Engineer: The binder lies across a mostly greasy patch of glutathione transferase from Coemansia, a member of an enzyme family that attaches glutathione to other molecules. Two target loops and a helix form most of that patch. The binder is a 93-residue minibinder of five helices.
Target sequence: MSSKPSYVFRYFNLIGRAETCRLLLAAGNANWVEEHPEWPQDKEQQPFGRLPVLIEKSSDGSELVLSESFTIERYLGRIFDLLPTDPKASALQEQMADRQADIIDACAALPKFSLEKDKEMSKAGIEDLFTRVVKSHMEILSANSCKTHLFGDKLSFADITLYAFYKIMGMYMECYWKGISAITKAKVTPEILALLASIEAEPLLESHLSKCESLVTQLSN
Starting binder sequence: SSFYEMLSSFSLAELIEMTQLAINQVKVDYPDQDETAKEVLDALEKLKKALKKALKAGKNSKDVEKYIKEFGLSEDAFELIEETFEKVFDAVF

Predicted starting complex, target first:
Amino acid sequence: MSSKPSYVFRYFNLIGRAETCRLLLAAGNANWVEEHPEWPQDKEQQPFGRLPVLIEKSSDGSELVLSESFTIERYLGRIFDLLPTDPKASALQEQMADRQADIIDACAALPKFSLEKDKEMSKAGIEDLFTRVVKSHMEILSANSCKTHLFGDKLSFADITLYAFYKIMGMYMECYWKGISAITKAKVTPEILALLASIEAEPLLESHLSKCESLVTQLSN
Amino acid sequence: SSFYEMLSSFSLAELIEMTQLAINQVKVDYPDQDETAKEVLDALEKLKKALKKALKAGKNSKDVEKYIKEFGLSEDAFELIEETFEKVFDAVF
């Protein structure tokens, strides 16, 4: 008898900030559907007036309603056993995800600057941080004998956030920073590209990821 | 210039979705639909149709600037379109 929860995931019908949540739901083999609220008509009905929102419906009729994409990500990582239970191991994965998110947030803020010199200063800082994050990805990969995944031979939270990070920077963030896709392509190493390919080959992720152009293909050309 | 570059960076499917979000935003912000809001809503509906036609033809979003410029928008309507898309982008990220 299955008593697994079901999930409703609310977001826009866009890749956007929520792609990590979609990948986590897929990797967890969740019973889920995606809803696209009427926006902004339904904005005031959401917990903090923003998307994404996750609704977990348990077999006993209870519901958990979560907002905040990073909170949803951690929750899904824990309940699907993608984040390690050891606090130190979990912290290492979470700090990487937070650094990746800092880069994404900084890029998304670029259009708000009125002066080009301020945008260029911010871009330089973002590029420096991006270089450091790539170096960290490479250091983690070199420490492991098995390189099919970031922290060894099994898919984890860190793989999913890494994949989403490169997808957003390489395919989606161009609208906020013209040229960032080319910069991303230049920073991706052959080892990271192989890691992304291994993640794309995960059986539970393949169905979701095949709906759009492969990130590996985009970054290889 | 940067507005058109931003729009042309999206896939047609995404841009159609964002255009619908923009239409909805104008209707909520301007329920009485003054002259400028009516002009903007008409332009956004035309834009949505042009984008859907382009998608069926297998094109990309590179012609979005052409589509918008052909509408001959007043300065006030163009400013409202820019402001509206900014709200849409902020909601997405």
What does each side offer?

Analyst: One target loop brings F12, N13 and L14, another W39, P40 and Q41, and the helix M171, Y172, C175 and Y176. Charge sits at the edges: E174, K178, R17 and R50. The binder answers with helices 1, 2 and 5 and its tail at F93. Everything here, from the structures to the verdicts on binding, is computed; nothing has been measured.

Engineer: The first round's change is V to Y at position 28. V28 is on helix 2, packed against the target's P40. What happens?

Analyst: The change is predicted to be beneficial, so Y28 joins the working design. Y28 keeps P40 and adds Q41. The likely reason is size: a broad aromatic ring covers more of this loop than valine can.

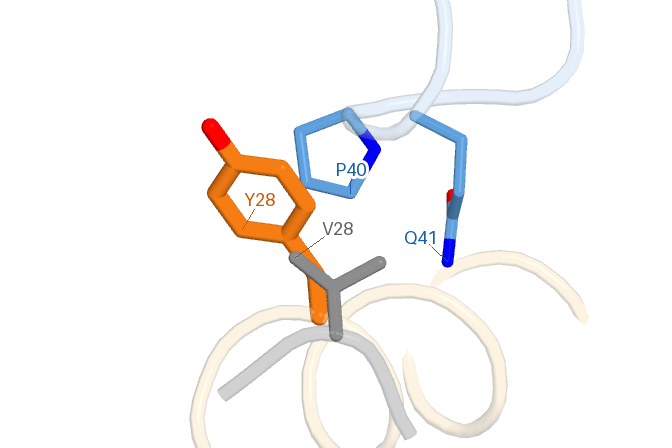
Close-up of V to Y at position 28, with the old side chain in gray, the new one in orange and the target's P40 and Q41 in blue. These views use one predicted model apiece and draw its polar contacts as dashes; some don't hold up in repeat predictions, and the text doesn't count them.

Engineer: Next, two changes together: S to E at position 9 and E to T at position 14. S9, on helix 1, touches the target's C175; E14, on helix 2, rests on L14.

Analyst: Predicted binding is reduced, and the working design stays as it was. E9 sits close to the target's E174, while T14 has no lasting contact. Two negative charges side by side should repel, which may explain the loss, but this round can't separate the two changes.

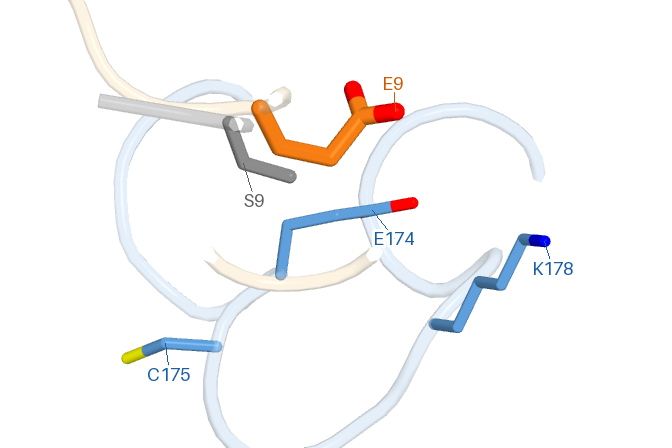
Close-up of S to E at position 9, with the target's E174, C175 and K178.

Engineer: This round is F to H at position 89. F89 is on helix 5, against K112 and Y176 of the target.

Analyst: That is predicted to be deleterious, and F89 stays. H89 still meets Y176 but loses K112, and F3 and M6 on helix 1 let go of the target's F113. Histidine is smaller and more polar than phenylalanine, so it probably packs less well here.

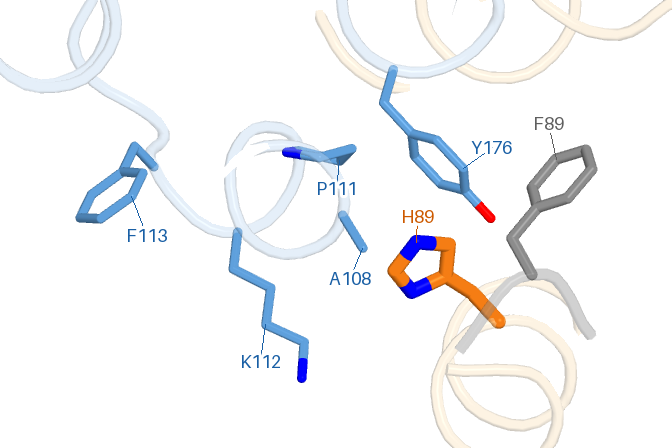
Close-up of F to H at position 89, with the target's A108, P111, K112, F113 and Y176.

Engineer: Now E to A at position 17 with V to I at position 64. E17, on helix 2, packs on the target's N13 and L14. V64, on helix 4, has no steady target contact.

Analyst: Predicted binding goes down, so neither change is kept. A17 holds L14 but not N13, and I64 is as far from the target as V64 was. Alanine's short side chain may simply cover less, though the pair leaves the cause open.

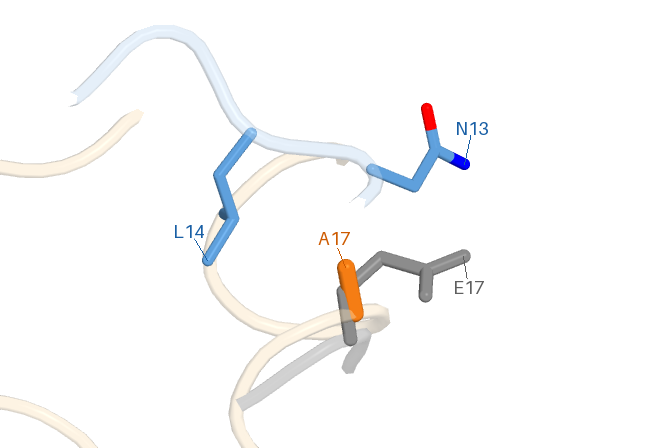
Close-up of E to A at position 17, with the target's N13 and L14.

Engineer: The same E to A at position 17, this time alone?

Analyst: It is again predicted to be deleterious, and E17 remains. The contact with N13 disappears as before. So the alanine is enough to cause a loss without any help from position 64, and lost reach remains the plausible reason.

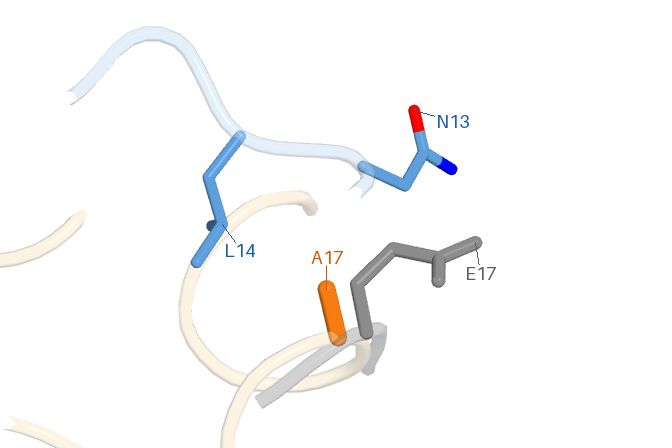
Close-up of E to A at position 17 as a single change, with the target's N13 and L14.

Engineer: Next come F to H at position 3 and S to E at position 9, both on helix 1. F3 packs on the target's F113, and S9 on C175.

Analyst: Reduced binding is the prediction, and the working design is unchanged. H3 loses its hold on F113. E9 touches C175 and E174, again placing like charges together. That repulsion is a fair suspect, but the lost aromatic contact could contribute too.

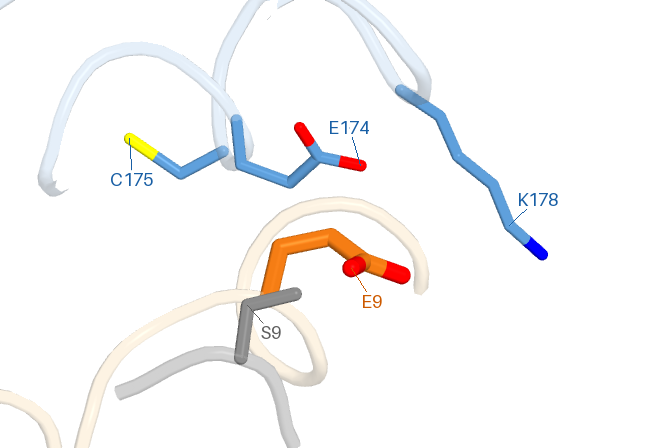
Close-up of S to E at position 9, with the target's E174, C175 and K178.

Engineer: This round pairs Q to M at position 25 with E to R at position 82. Q25, on helix 2, packs on P40; E82, on helix 5, only grazes the target's F113.

Analyst: The pair is predicted to be deleterious, and both originals stay. M25 still packs on P40, while R82 reaches nothing steadily. F3 and M6 also lose F113. The contacts don't show which change is responsible.

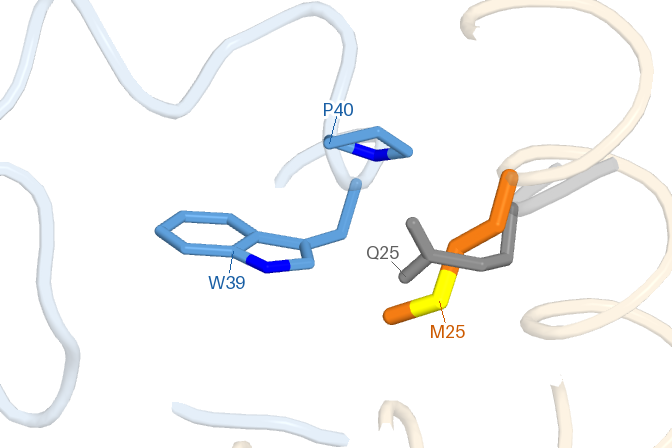
Close-up of Q to M at position 25, with the target's W39 and P40.

Engineer: Now S to V at position 9 and E to V at position 17. S9 touches C175, and E17 covers N13 and L14.

Analyst: Predicted binding is essentially unchanged, so the working design carries on without them. The binder shifts on the target: V9 now meets M171 and Y172, and V17 keeps only L14. New greasy contacts at position 9 may offset what is lost elsewhere, though the paired changes can't prove it.

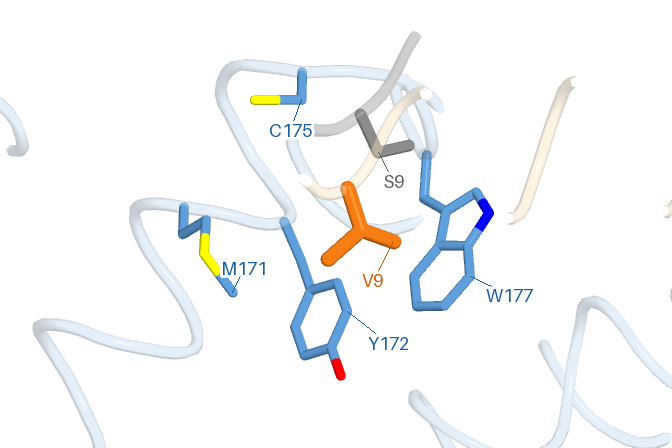
Close-up of S to V at position 9, the old binder laid onto the new pose, with the target's M171, Y172, C175 and W177.

Engineer: The next two are Y to I at position 28 and A to I at position 91. Y28 packs on P40 and Q41; A91, on helix 5, packs on the target's F12.

Analyst: Here predicted binding falls sharply, and Y28 and A91 both stay. I28 loses Q41, while I91 keeps F12 and adds W39. Losing the aromatic ring at 28 is one likely cost, but the share owed to the bulkier residue at 91 is unknown.

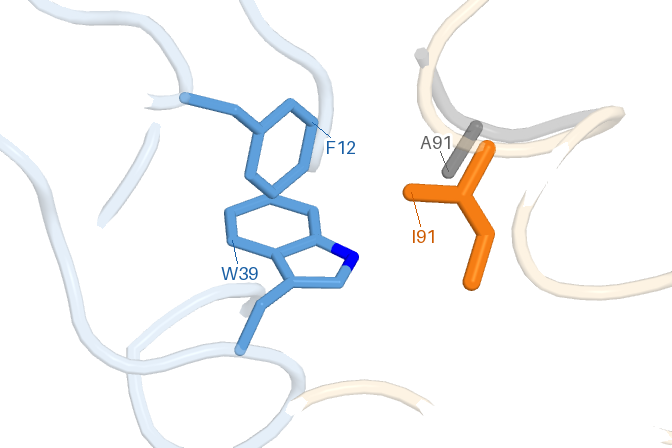
Close-up of A to I at position 91, with the target's F12 and W39.

Engineer: What about S to D at position 9, alone? S9 is still on C175.

Analyst: Predicted to be deleterious; serine stays. D9 turns to the target's K178, an opposite charge, yet that doesn't rescue it. One inference covering both acids tried here is that a negative charge is unwelcome so near E174, although the contacts don't settle it.

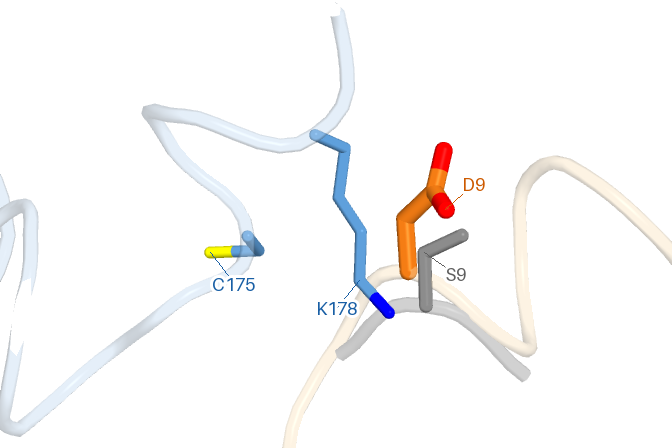
Close-up of S to D at position 9, the old binder laid onto the new pose, with the target's C175 and K178.

Engineer: And E to T at position 14, alone? E14 packs on the target's L14.

Analyst: This one is predicted to be neutral, and the working design keeps E14. T14 has only a faint touch on L14, and several helix 1 contacts drop out. Removing a charge from beside a greasy leucine may balance those losses. It also makes S to E the likelier culprit in the earlier round that paired these two positions.

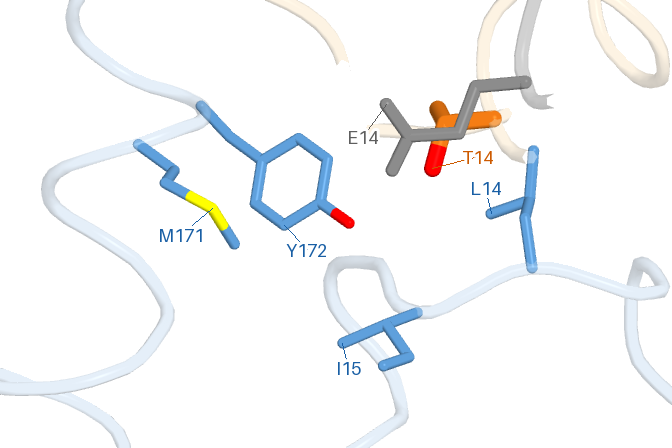
Close-up of E to T at position 14, with the target's L14, I15, M171 and Y172.

Engineer: This round has N to M at position 24 and E to Y at position 82. N24, on helix 2, makes a hydrogen bond from its backbone to Q41; E82 only brushes F113.

Analyst: Predicted binding is much reduced, and neither change is carried forward. The model doesn't place this variant reliably on the target, so its new contacts can't be read. No cause can be assigned to either residue.

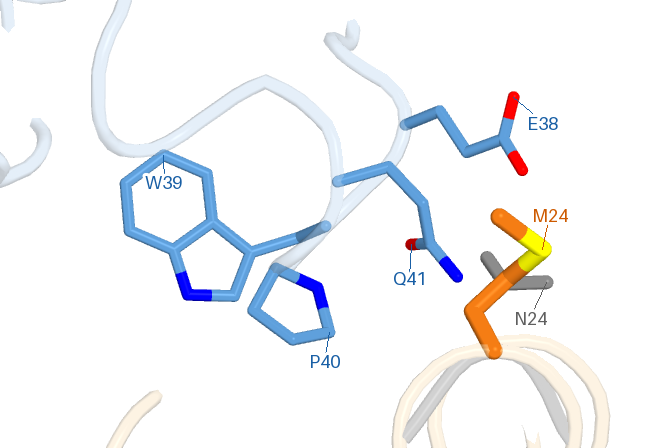
Close-up of N to M at position 24, the variant laid onto the earlier design's pose, with the target's E38, W39, P40 and Q41.

Engineer: Next is M to K at position 18. M18 sits on helix 2, packed on the target's L14.

Analyst: The change is predicted to be strongly deleterious, so M18 stays. K18 gains a hydrogen bond to Y172 but gives up L14, and the binder shifts. A charged side chain probably suits this greasy spot poorly, and one polar bond doesn't seem to repay the cost.

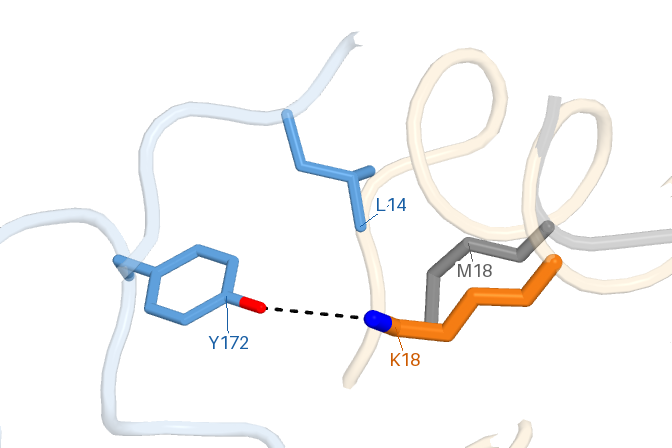
Close-up of M to K at position 18, with the target's L14 and Y172.

Engineer: Now E to K at position 17 with F to I at position 71. E17 covers N13 and L14; F71, on helix 4, has no steady target contact.

Analyst: Predicted binding is reduced, and the working design holds. K17 keeps both neighbors and even adds a hydrogen bond to the backbone of N13, so the contacts at 17 don't explain the result. F71I could matter through the binder's own packing, but that is untested.

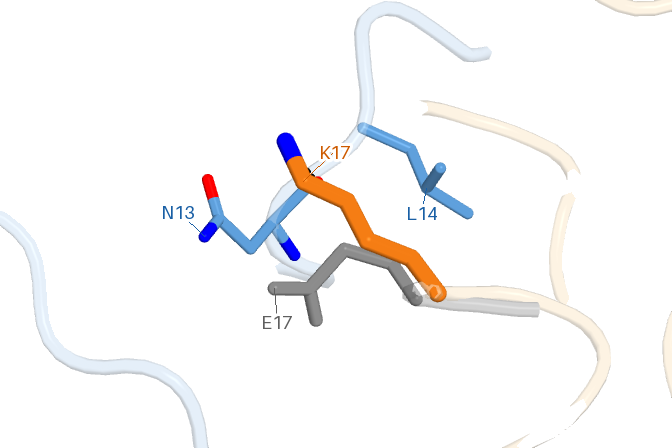
Close-up of E to K at position 17, with the target's N13 and L14.

Engineer: This round combines M to R at position 6 and E to T at position 14. M6, on helix 1, packs on F113, C175 and Y176; E14 packs on L14.

Analyst: Predicted binding is improved, and both changes enter the working design. R6 keeps C175 and Y176 and forms a hydrogen bond to the backbone of C175; T14 stays on L14. That new polar bond is a plausible source of the gain. Since E to T alone was neutral, R6 probably matters more, though a joint effect is possible.

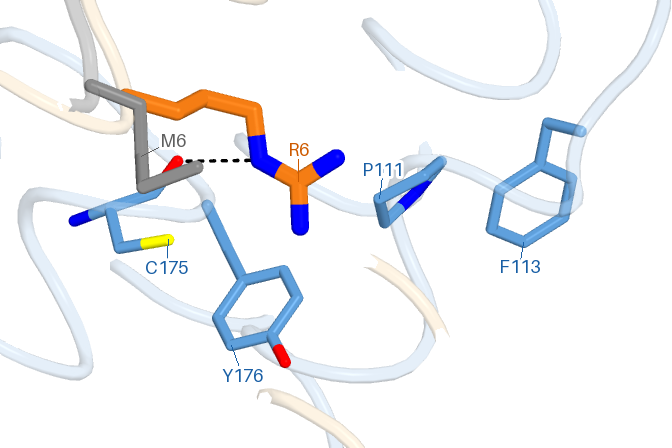
Close-up of M to R at position 6, with the target's P111, F113, C175 and Y176.

Engineer: On that design, Y to F at position 4 and F to H at position 89. Y4, on helix 1, has no steady target contact, and F89 now packs on C175.

Analyst: The pair is predicted to be deleterious, so Y4 and F89 remain. H89 swaps C175 for Y176, with a hydrogen bond. Histidine also lost out here when tried alone on an earlier design, which again suggests that its polar ring is a poor substitute for phenylalanine. Y4F may add to the effect.

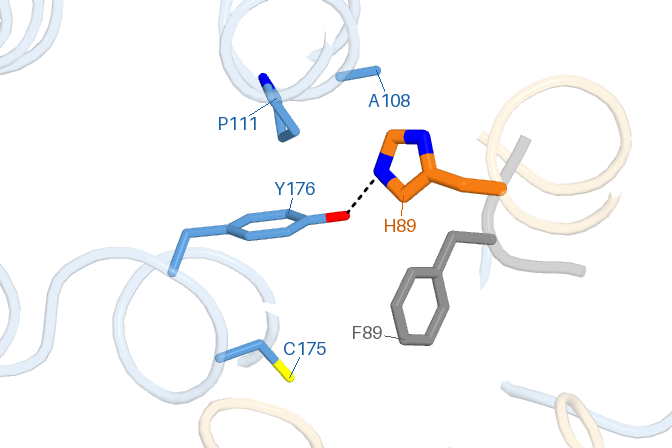
Close-up of F to H at position 89, with the target's A108, P111, C175 and Y176.

Engineer: And V to I at position 64, alone? V64 has no steady contact with the target.

Analyst: Predicted binding is unchanged, and valine stays. I64 doesn't reach the target either. A small greasy swap away from the interface would be expected to matter little.

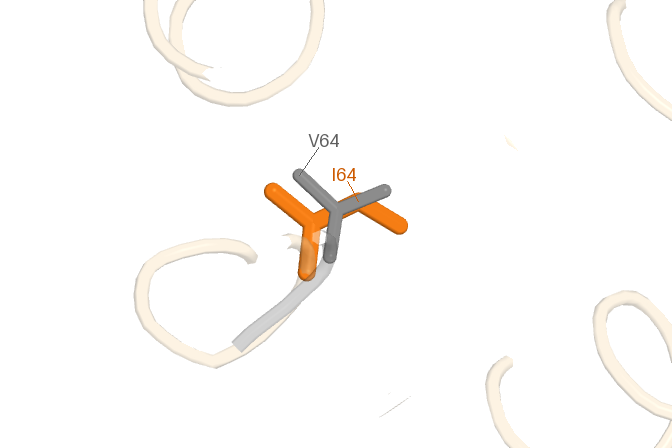
Close-up of V to I at position 64, where no target residue is close enough to be drawn.

Engineer: Which design stands at the end, and how does it compare with the start?

Analyst: It is the one carrying M6R, E14T and V28Y, and its predicted binding is far better than the starting design's. The model is confident of its interface.
Final binder sequence: SSFYERLSSFSLATLIEMTQLAINQVKYDYPDQDETAKEVLDALEKLKKALKKALKAGKNSKDVEKYIKEFGLSEDAFELIEETFEKVFDAVF

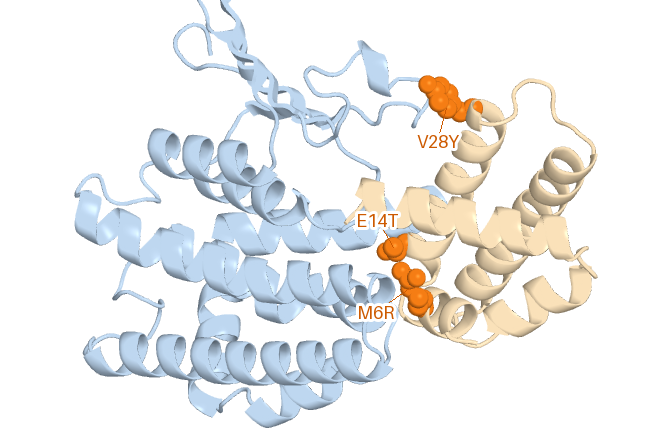
The whole final complex, with the target in pale blue, the binder in pale orange and the side chains that differ from the start as orange spheres.

Engineer: So what does this target want from a binder?

Analyst: The predictions favor greasy side chains across the middle. On the binder, F10 covers M171, Y172 and C175, L21 and A91 meet F12, V92 lies on F12 and L14, and F93 reaches Y172 and Y176. Most of these were never varied, so their importance is read from contacts alone. M18 was tested, and lysine there is strongly disfavored. Position 89 favors phenylalanine over histidine.

At the loop with P40 and Q41, position 28 favors a broad aromatic such as tyrosine. Isoleucine did badly there, but only alongside A91I. At position 6, arginine looks useful beside C175, with some doubt because E14T came with it.

At position 9, avoid acids: serine is favored, and valine was tolerated together with E17V. At position 17, glutamate is favored over alanine; lysine also lost, but only in a pair. Position 14 accepts glutamate or threonine.

The backbones of N24, D90, V92 and F93 hydrogen-bond to Q41, R50, Y11 and R17, so helix 2 and the end of helix 5 need to keep their placement. Away from the interface, V64I shows that a change can simply do nothing.